# Side-chain changes in a helical minibinder against a conserved protein

The target is known as Conserved protein, and its sequence here may be a single domain: MDVKEVLLPGVGLRYEFTSYRGDRIGIVARRSGGFDVVLYGRDDPDEARPVLRLTDEEAEAVAQILGAPRIAERFTELTREVPGLKAGQIHIRAGSLFVDRPLGDTRARTRTGASIVAIVRDEDVLASPGPTDVLRAGDVLIVIGTEDGIAGVEQIVEKG

The starting binder has 64 residues: MSLKLRRRLAEARDHAIEAAEEFIREKRASGEGSPAVDREIYRQYGLALEEAAAEITSILRARQ

This is the structural model for those sequences.
């Protein structure tokens, strides 16, 4: 049985599968909290009928009932697998090797896991910076990541 | 807060959400993901984004 994952921008993640009896089922883990369970029409893949709406606590109860042997193991893994995320600022100094070079030359996301979500330049904000955006001395990178990831971006900018 | 700054912060928010969703896809591709992990990632990105917005506002205010 294949479980298909579909990213719903701004909403959450939708998991889809077909049951053994042929029912097409979607489960939406909403970003805002809670879960929606839907059934799709057999002949119309775009027709979705809601079946259940669960709070986080109700979904936890269902998961415990259905998968009891794994829940304690998952709690331990969850707390280990999602270390704390925070925001940070990384200043591009005049001596940085990346002054006048594209943001993509840092390879920051790949090397550290941290995401550069904005650049503060002068009295303005460059939102959604891309790999071709050229860095300037005085830029402040606004970074989201783990403490180690943010420190890693700082090291890249300072040392290469 | 000016309308221009509000728009730019909203754009940065949308970009950060896309980064969170890419991180979720990477966790799932490696076999380490789950709905609970996904939801915690979204929760933590949301809090970090509030911090980032505050930091951006503070930097801009200092430069006025």
């Amino acid at each position: 049985m294949d479980v298909k994952e579909v990213l719903l921008p701004g909403v959450g993640l939708r998991y889809e599968f077909t049951s053994y009896r042929g029912d097409r089922i979607g489960i939406v883990a909403r970003r805002s909290g809670g879960f929606d369970v839907v059934l799709y029409g057999r002949d119309d893949p775009d027709e979705a009928r809601p079946v259940l709406r669960l709070t986080d606590e109700e979904a936890e109860a269902v998961a415990q009932i259905l998968g009891a042997p794994r829940i304690a193991e998952r709690f331990t893994e969850l707390t280990r697998e999602v270390p704390g995320l925070k925001a940070g600022q990384i200043h591009i100094r005049a001596g940085s090797l990346f002054v006048d070079r594209p943001l993509g030359d840092t390879r920051a996301r790949t090397r550290t896991g941290a995401s550069i979500v904005a650049i503060v330049r002068d009295e303005d904000v460059l939102a959604s910076p891309g790999p071709t955006d050229v860095l300037r001395a005085g830029d402040v990178l606004i970074v989201i990541g783990t403490e180690d990831g943010i420190a890693g971006v700082e090291q890249i900018v300072e040392k290469g | 807060m000016s309308l221009k700054l509000r728009r730019r912060l909203a754009e940065a928010r949308d970009h950060a959400i896309e980064a969170a969703e890419e991180f979720i896809r990477e966790k799932r591709a490696s076999g380490e993901g789950s709905p609970a992990v996904d939801r915690e990632i979204y929760r933590q990105y949301g809090l970090a984004l509030e911090e980032a917005a505050a930091e951006i506002t503070s930097i801009l205010r200092a430069r006025q």

The site lies mainly on the target's strands, where V117, A118, V120, V125, V140, I142 and I144 form a nonpolar surface. It is bordered by an acidic stretch, D122 to D124, and by the segment from V82 to Q89, which offers backbone groups for hydrogen bonding. The binder lays two helices across this surface.

Every structure and change in binding described here is a prediction, with no measurement behind it. Each variant is built on the running best, initially the starting binder, and its mutations are kept only if it ranks better.

## The acidic stretch and the periphery

The first variant is A12G+A36R. Binder A12 lightly touches target V117, A118 and A127, while binder A36 grazes target L78. Computed binding stays about level. G12 makes only faint contacts, R36 lies near the like-charged target R74, and two salt bridges elsewhere disappear. Neither alanine seems to contribute much.

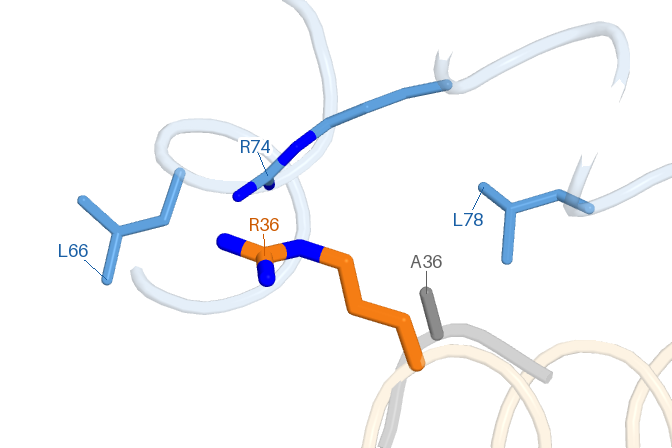
A36R beside target L66, R74 and L78, with the old side chain in gray, the new one in orange and target residues in blue. Only one of the repeated predictions is pictured each time, with dashes for its possible hydrogen bonds; some don't hold up in repeat predictions, and the text doesn't count them.

I17S+L60G changes two nonpolar residues: I17 rests against target R31, and L60 against target V120, E123, D124 and V125. The variant ranks worse, and the model cannot place it reliably. Glycine removes a packing side chain and tends to destabilize helices, a plausible cause, although the serine may share responsibility.

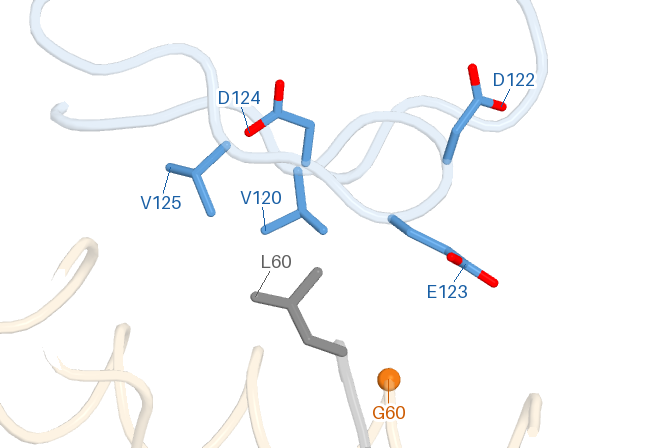
L60G with target V120 and D122 to V125.

In A19R+L60F, the same leucine changes along with A19, which just reaches target S115. The predicted effect is negative. No dependable binding geometry emerges. A long, charged arginine or a rigid aromatic ring could each be hard to accommodate, and the pair does not distinguish between them.

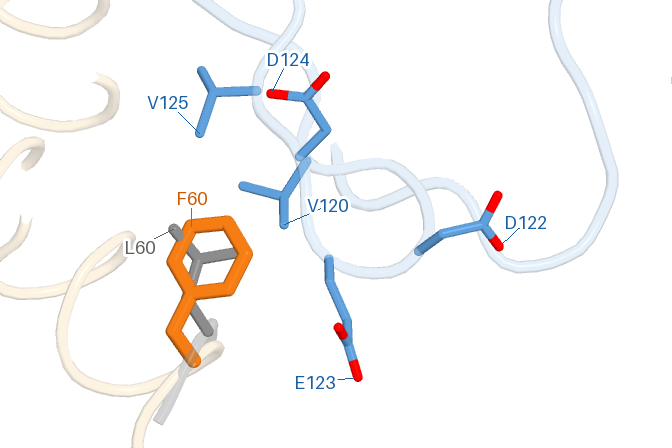
L60F with target V120 and D122 to V125.

R8A shortens an arginine that forms a salt bridge with target D124, lies against target V125 and hydrogen bonds to its backbone. The ranking hardly moves. A8 retains the packing against V125, while binder L60 loses contact with target V120 and D124. The arginine's polar bonds appear dispensable in this background, perhaps because water competes for them.

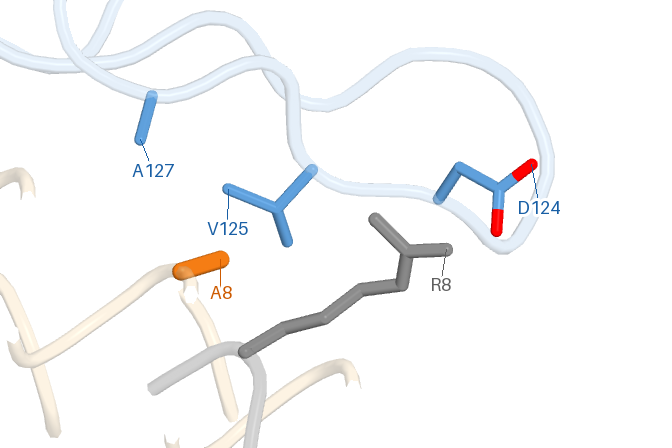
R8A near target D124, V125 and A127.

E21H replaces a glutamate in marginal contact with target P9 and G10. By the model, this variant is about as likely to bind as the running best. The histidine finds no consistent partner, suggesting that position 21 lies outside the working interface.

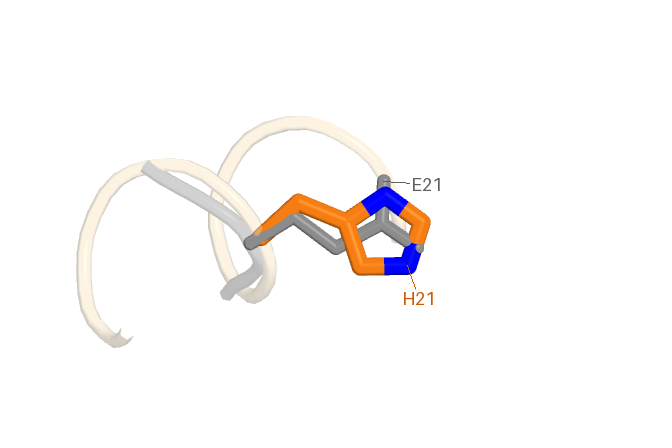
E21H on the binder, with no target residue close enough to draw.

E22Y puts an aromatic ring in place of a glutamate that brushes target R109. The predicted effect is neutral. Tyrosine touches R109 just as lightly, and binder E26 loses its salt bridge to that arginine, so this pairing seems to count for little. The starting binder remains the running best.

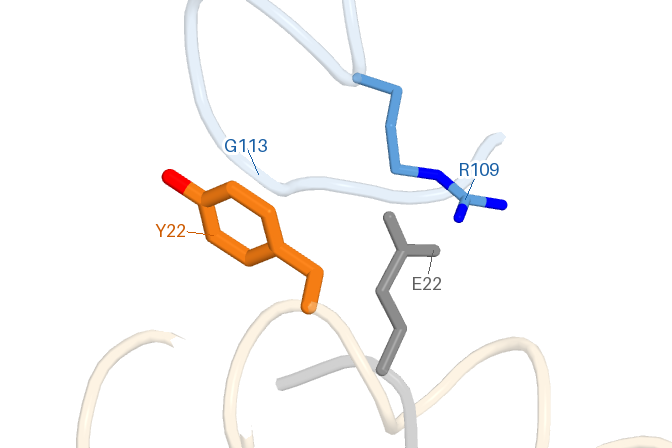
E22Y near target R109 and G113.

## Along the second helix

Binder Q44 lies against target L85 and hydrogen bonds to its backbone. With Q44L, computed binding goes down, and the binder's position becomes uncertain. Leucine is similar in size but has no amide, which points to the lost hydrogen bond as the cause.

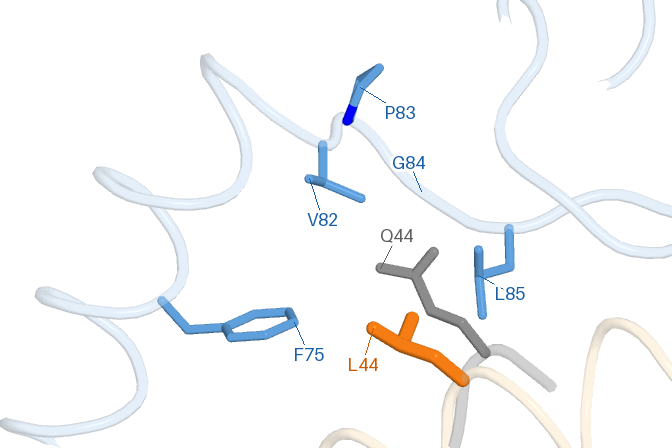
Q44L among target F75 and V82 to L85.

I59Q introduces an amide where isoleucine contacts target Q89, V120 and V140. This variant is less likely to bind, by the model, and yields no well-defined complex. The two valines probably prefer a hydrocarbon neighbor, since their side chains cannot replace the hydrogen bonds glutamine gives up on leaving water.

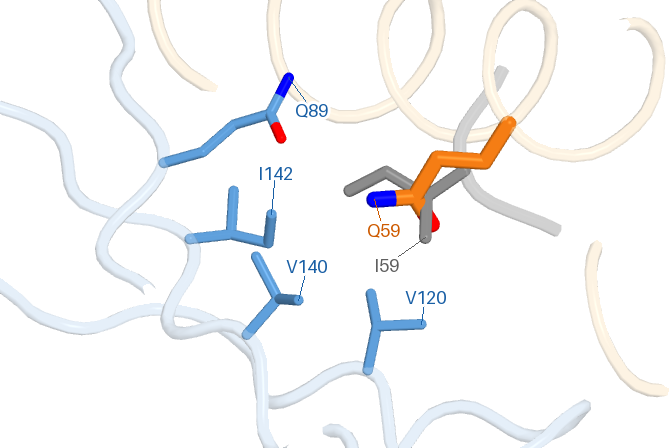
I59Q with target Q89, V120, V140 and I142.

Q44V returns to the glutamine that bonds to the backbone of target L85. It ranks worse, with no reliable placement. Valine is a poorer helix former than leucine, but their shared inability to make a side-chain hydrogen bond is the simpler explanation for both results.

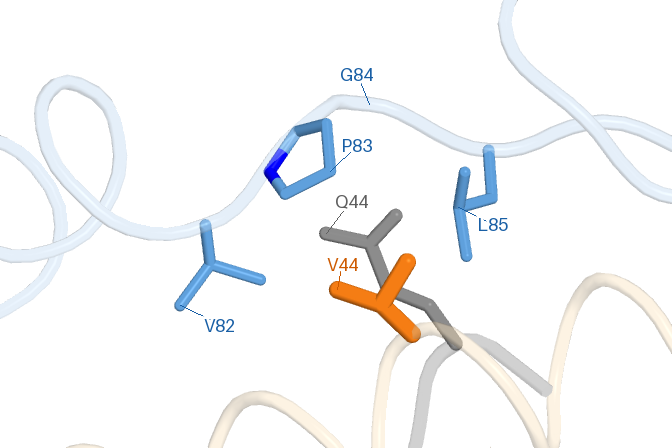
Q44V beside target V82 to L85.

R8L+Y45R alters the arginine at target D124 and V125 together with a tyrosine that covers target L85 and I144. The modelled interface deteriorates, and new contacts cannot be assigned with confidence. Because R8A is tolerated, suspicion falls on the charge introduced between two nonpolar residues by Y45R, though neither mutation is tested alone.

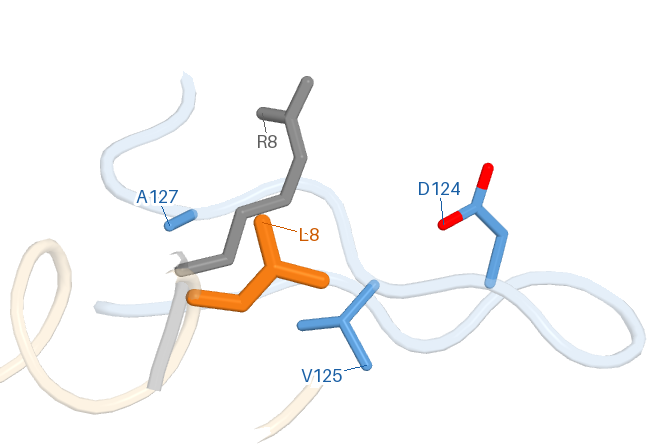
R8L near target D124, V125 and A127.

In A19T+R63Y, the alanine near target S115 changes along with an arginine that hydrogen bonds to the backbone of target D122 and G138. Computed binding falls, and the model settles on no clear arrangement. Tyrosine is unlikely to reproduce both of arginine's bonds, but the β-branched threonine could also strain the first helix. None of the mutations so far is retained.

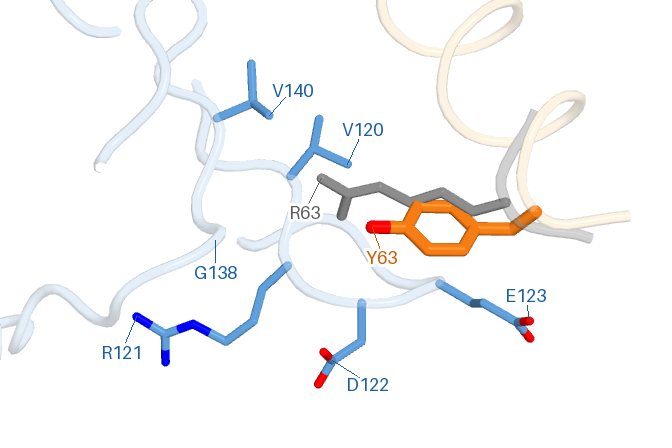
R63Y with target V120 to E123, G138 and V140.

## The nonpolar strands and their surroundings

A12V enlarges the alanine that only skims target V117, A118 and A127. The variant ranks better and becomes the running best. Valine now sits firmly against all three, and its two extra carbons probably fill space that alanine leaves empty. Elsewhere, binder E40 gains contact with target L78, and binder Y45 forms a hydrogen bond to target S115.

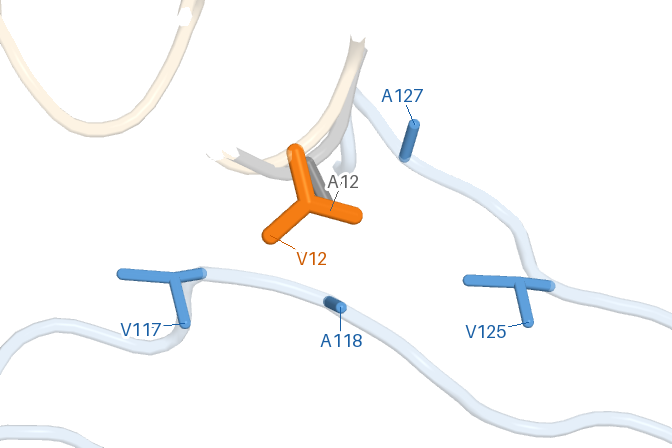
A12V among target V117, A118, V125 and A127.

V12D+L49V changes that valine and shortens L49, which leans on target I144. The predicted effect is strongly negative, leaving no trustworthy model of the complex. Burying a carboxylate against target V117, A118 and A127 should be costly, although the change at position 49 may add to the loss.

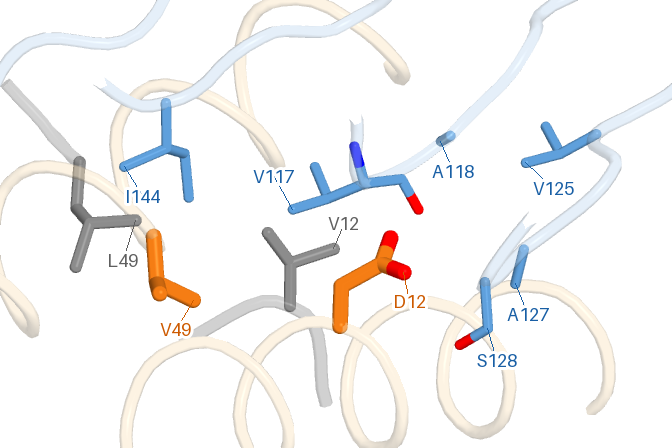
V12D+L49V with target V117, A118, V125, A127, S128 and I144.

R8M replaces an arginine that, in the running best, pairs with target D124 and touches target V125. Computed binding goes down. Methionine keeps the V125 contact but cannot form the salt bridge, and binder L60 also loses touch with D124. Loss of charge is an incomplete explanation, since R8A is neutral in the starting binder. Either the background or methionine itself may account for the difference.

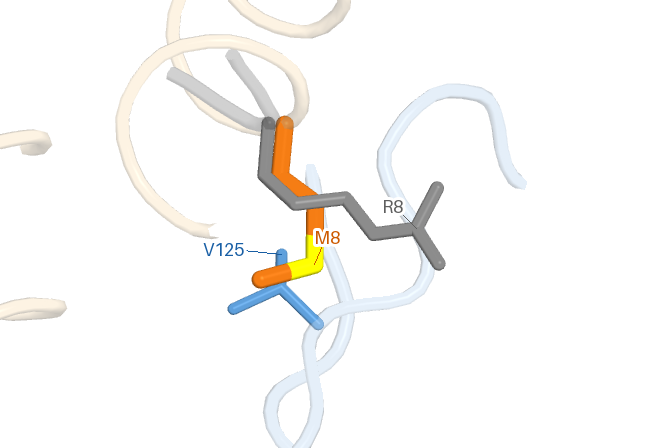
R8M beside target V125.

R39Q removes the charge from a residue that now only grazes target Q64. The variant ranks about the same, so A12V remains the only mutation carried forward. Glutamine makes no persistent contact, as expected of a peripheral position.

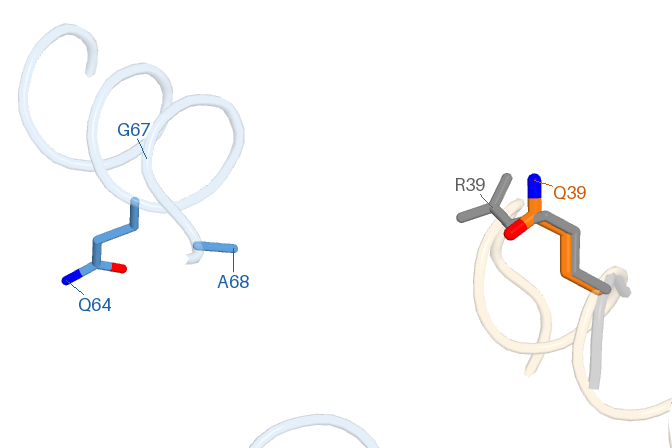
R39Q near target Q64, G67 and A68.

L49Y exchanges the leucine on target I144 for a larger, aromatic residue. By the model, the variant is far more likely to bind, and it becomes the running best. Yet Y49 touches I144 only lightly. Binder E11 and K27 gain contacts with target A127 and E81, respectively, while others are lost, including the hydrogen bond from binder Y45 to target S115. Binder R39 also approaches the like-charged target R74. These contacts do not explain so large a gain; the tyrosine may alter how the helices sit together.

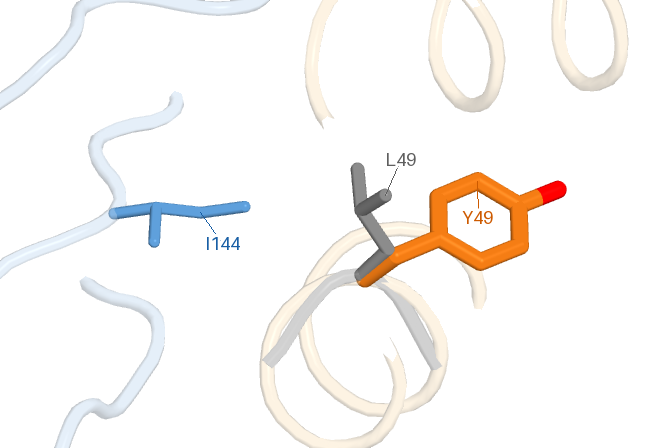
L49Y beside target I144.

## The edges of the strands

Binder E55 lies against target A87 and Q89. With E55I, the modelled interface improves, and the mutation is kept. Isoleucine holds both contacts and adds target G88, suggesting that this part of the strand suits a branched hydrocarbon better than a carboxylate. Binder R39 also moves away from target R74, while binder I59 and L60 give up some packing.

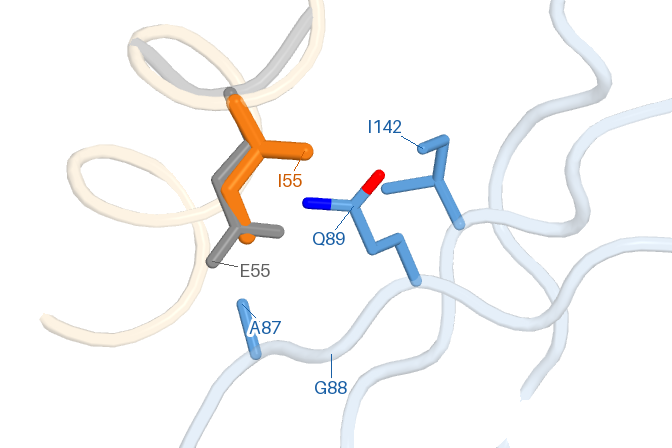
E55I with target A87, G88, Q89 and I142.

A19L+L60V enlarges the alanine that barely reaches target S115 and trims the leucine now resting on target E123. Computed binding goes up, and both mutations join the running best. L19 settles against S115, whereas V60 makes only light contact with target V120, E123 and V125. Binder H15 gains a hydrogen bond to target S128 and binder F23 meets target P83, although binder R8 and E26 lose their salt bridges. Closer seating of the first helix is a reasonable interpretation, but the gain belongs to the pair.

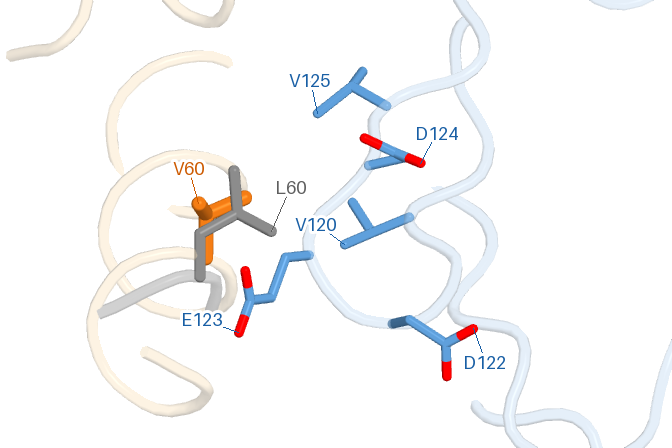
L60V with target V120 and D122 to V125.

A48E places a glutamate where alanine fits against target L85 and I144. The variant ranks worse and is set aside. E48 keeps those contacts, reaches target K86 and hydrogen bonds to the backbone of target A87. However, binder E51 loses its own bond to A87, and binder H15 loses its bond to target S128. The glutamate probably pays for bringing charge onto a nonpolar surface while merely replacing an existing hydrogen bond.

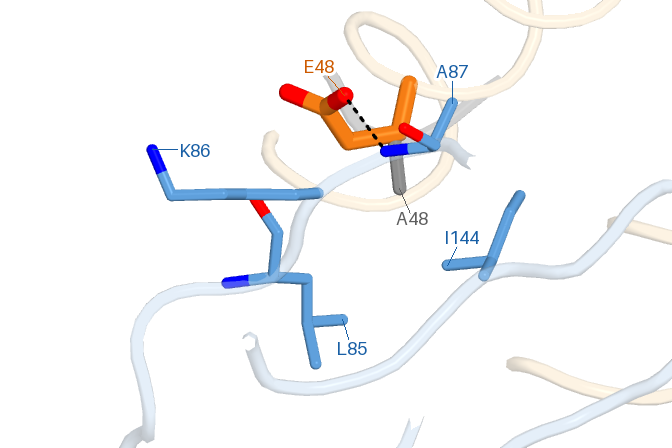
A48E among target L85, K86, A87 and I144.

## The interface as a whole

The best design overall carries A12V+A19L+L49Y+E55I+L60V. It ranks far better than the starting binder, and its interface is predicted with confidence.

Its sequence is: MSLKLRRRLAEVRDHAIELAEEFIREKRASGEGSPAVDREIYRQYGLAYEEAAAIITSIVRARQ

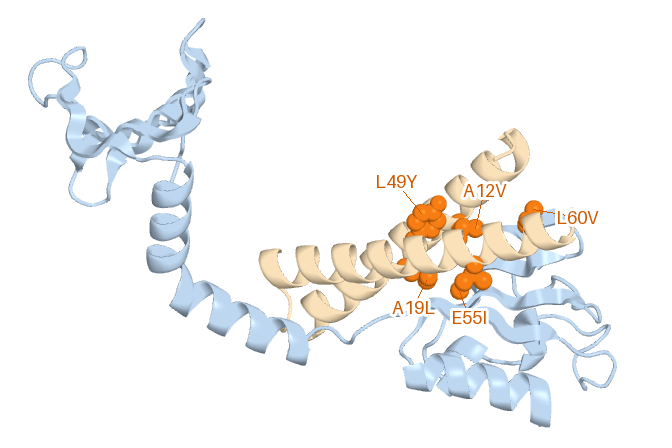
The final complex, with the target in pale blue, the binder in pale orange and side chains that differ from the start as orange spheres.

The predictions favor nonpolar side chains over the target's strands: valine at binder position 12 against V117 and A127, isoleucine at 55 along A87 to Q89, and isoleucine at 59 on V120 and V140. Binder Y45 and a small, uncharged A48 cover target L85 and I144, while binder I56, never varied, contacts target V120, V125 and I142. Tyrosine is strongly favored at 49 despite little direct contact, and leucine at 19 with valine at 60 is favored as a combination.

Around this center, the model prefers polar side chains that reach the target's backbone. The clearest case is binder Q44 at target L85; the evidence for binder R63 at target D122 is less direct. Arginine is reasonable to keep at position 8, beside target V125, whereas the substitutions tried at 21, 22, 36 and 39 make little difference.

The predictions argue against replacing Q44 with a hydrocarbon, making position 59 polar or placing an acid at 48. Paired mutations also caution against charge at 12 or 45, and against glycine or phenylalanine at 60.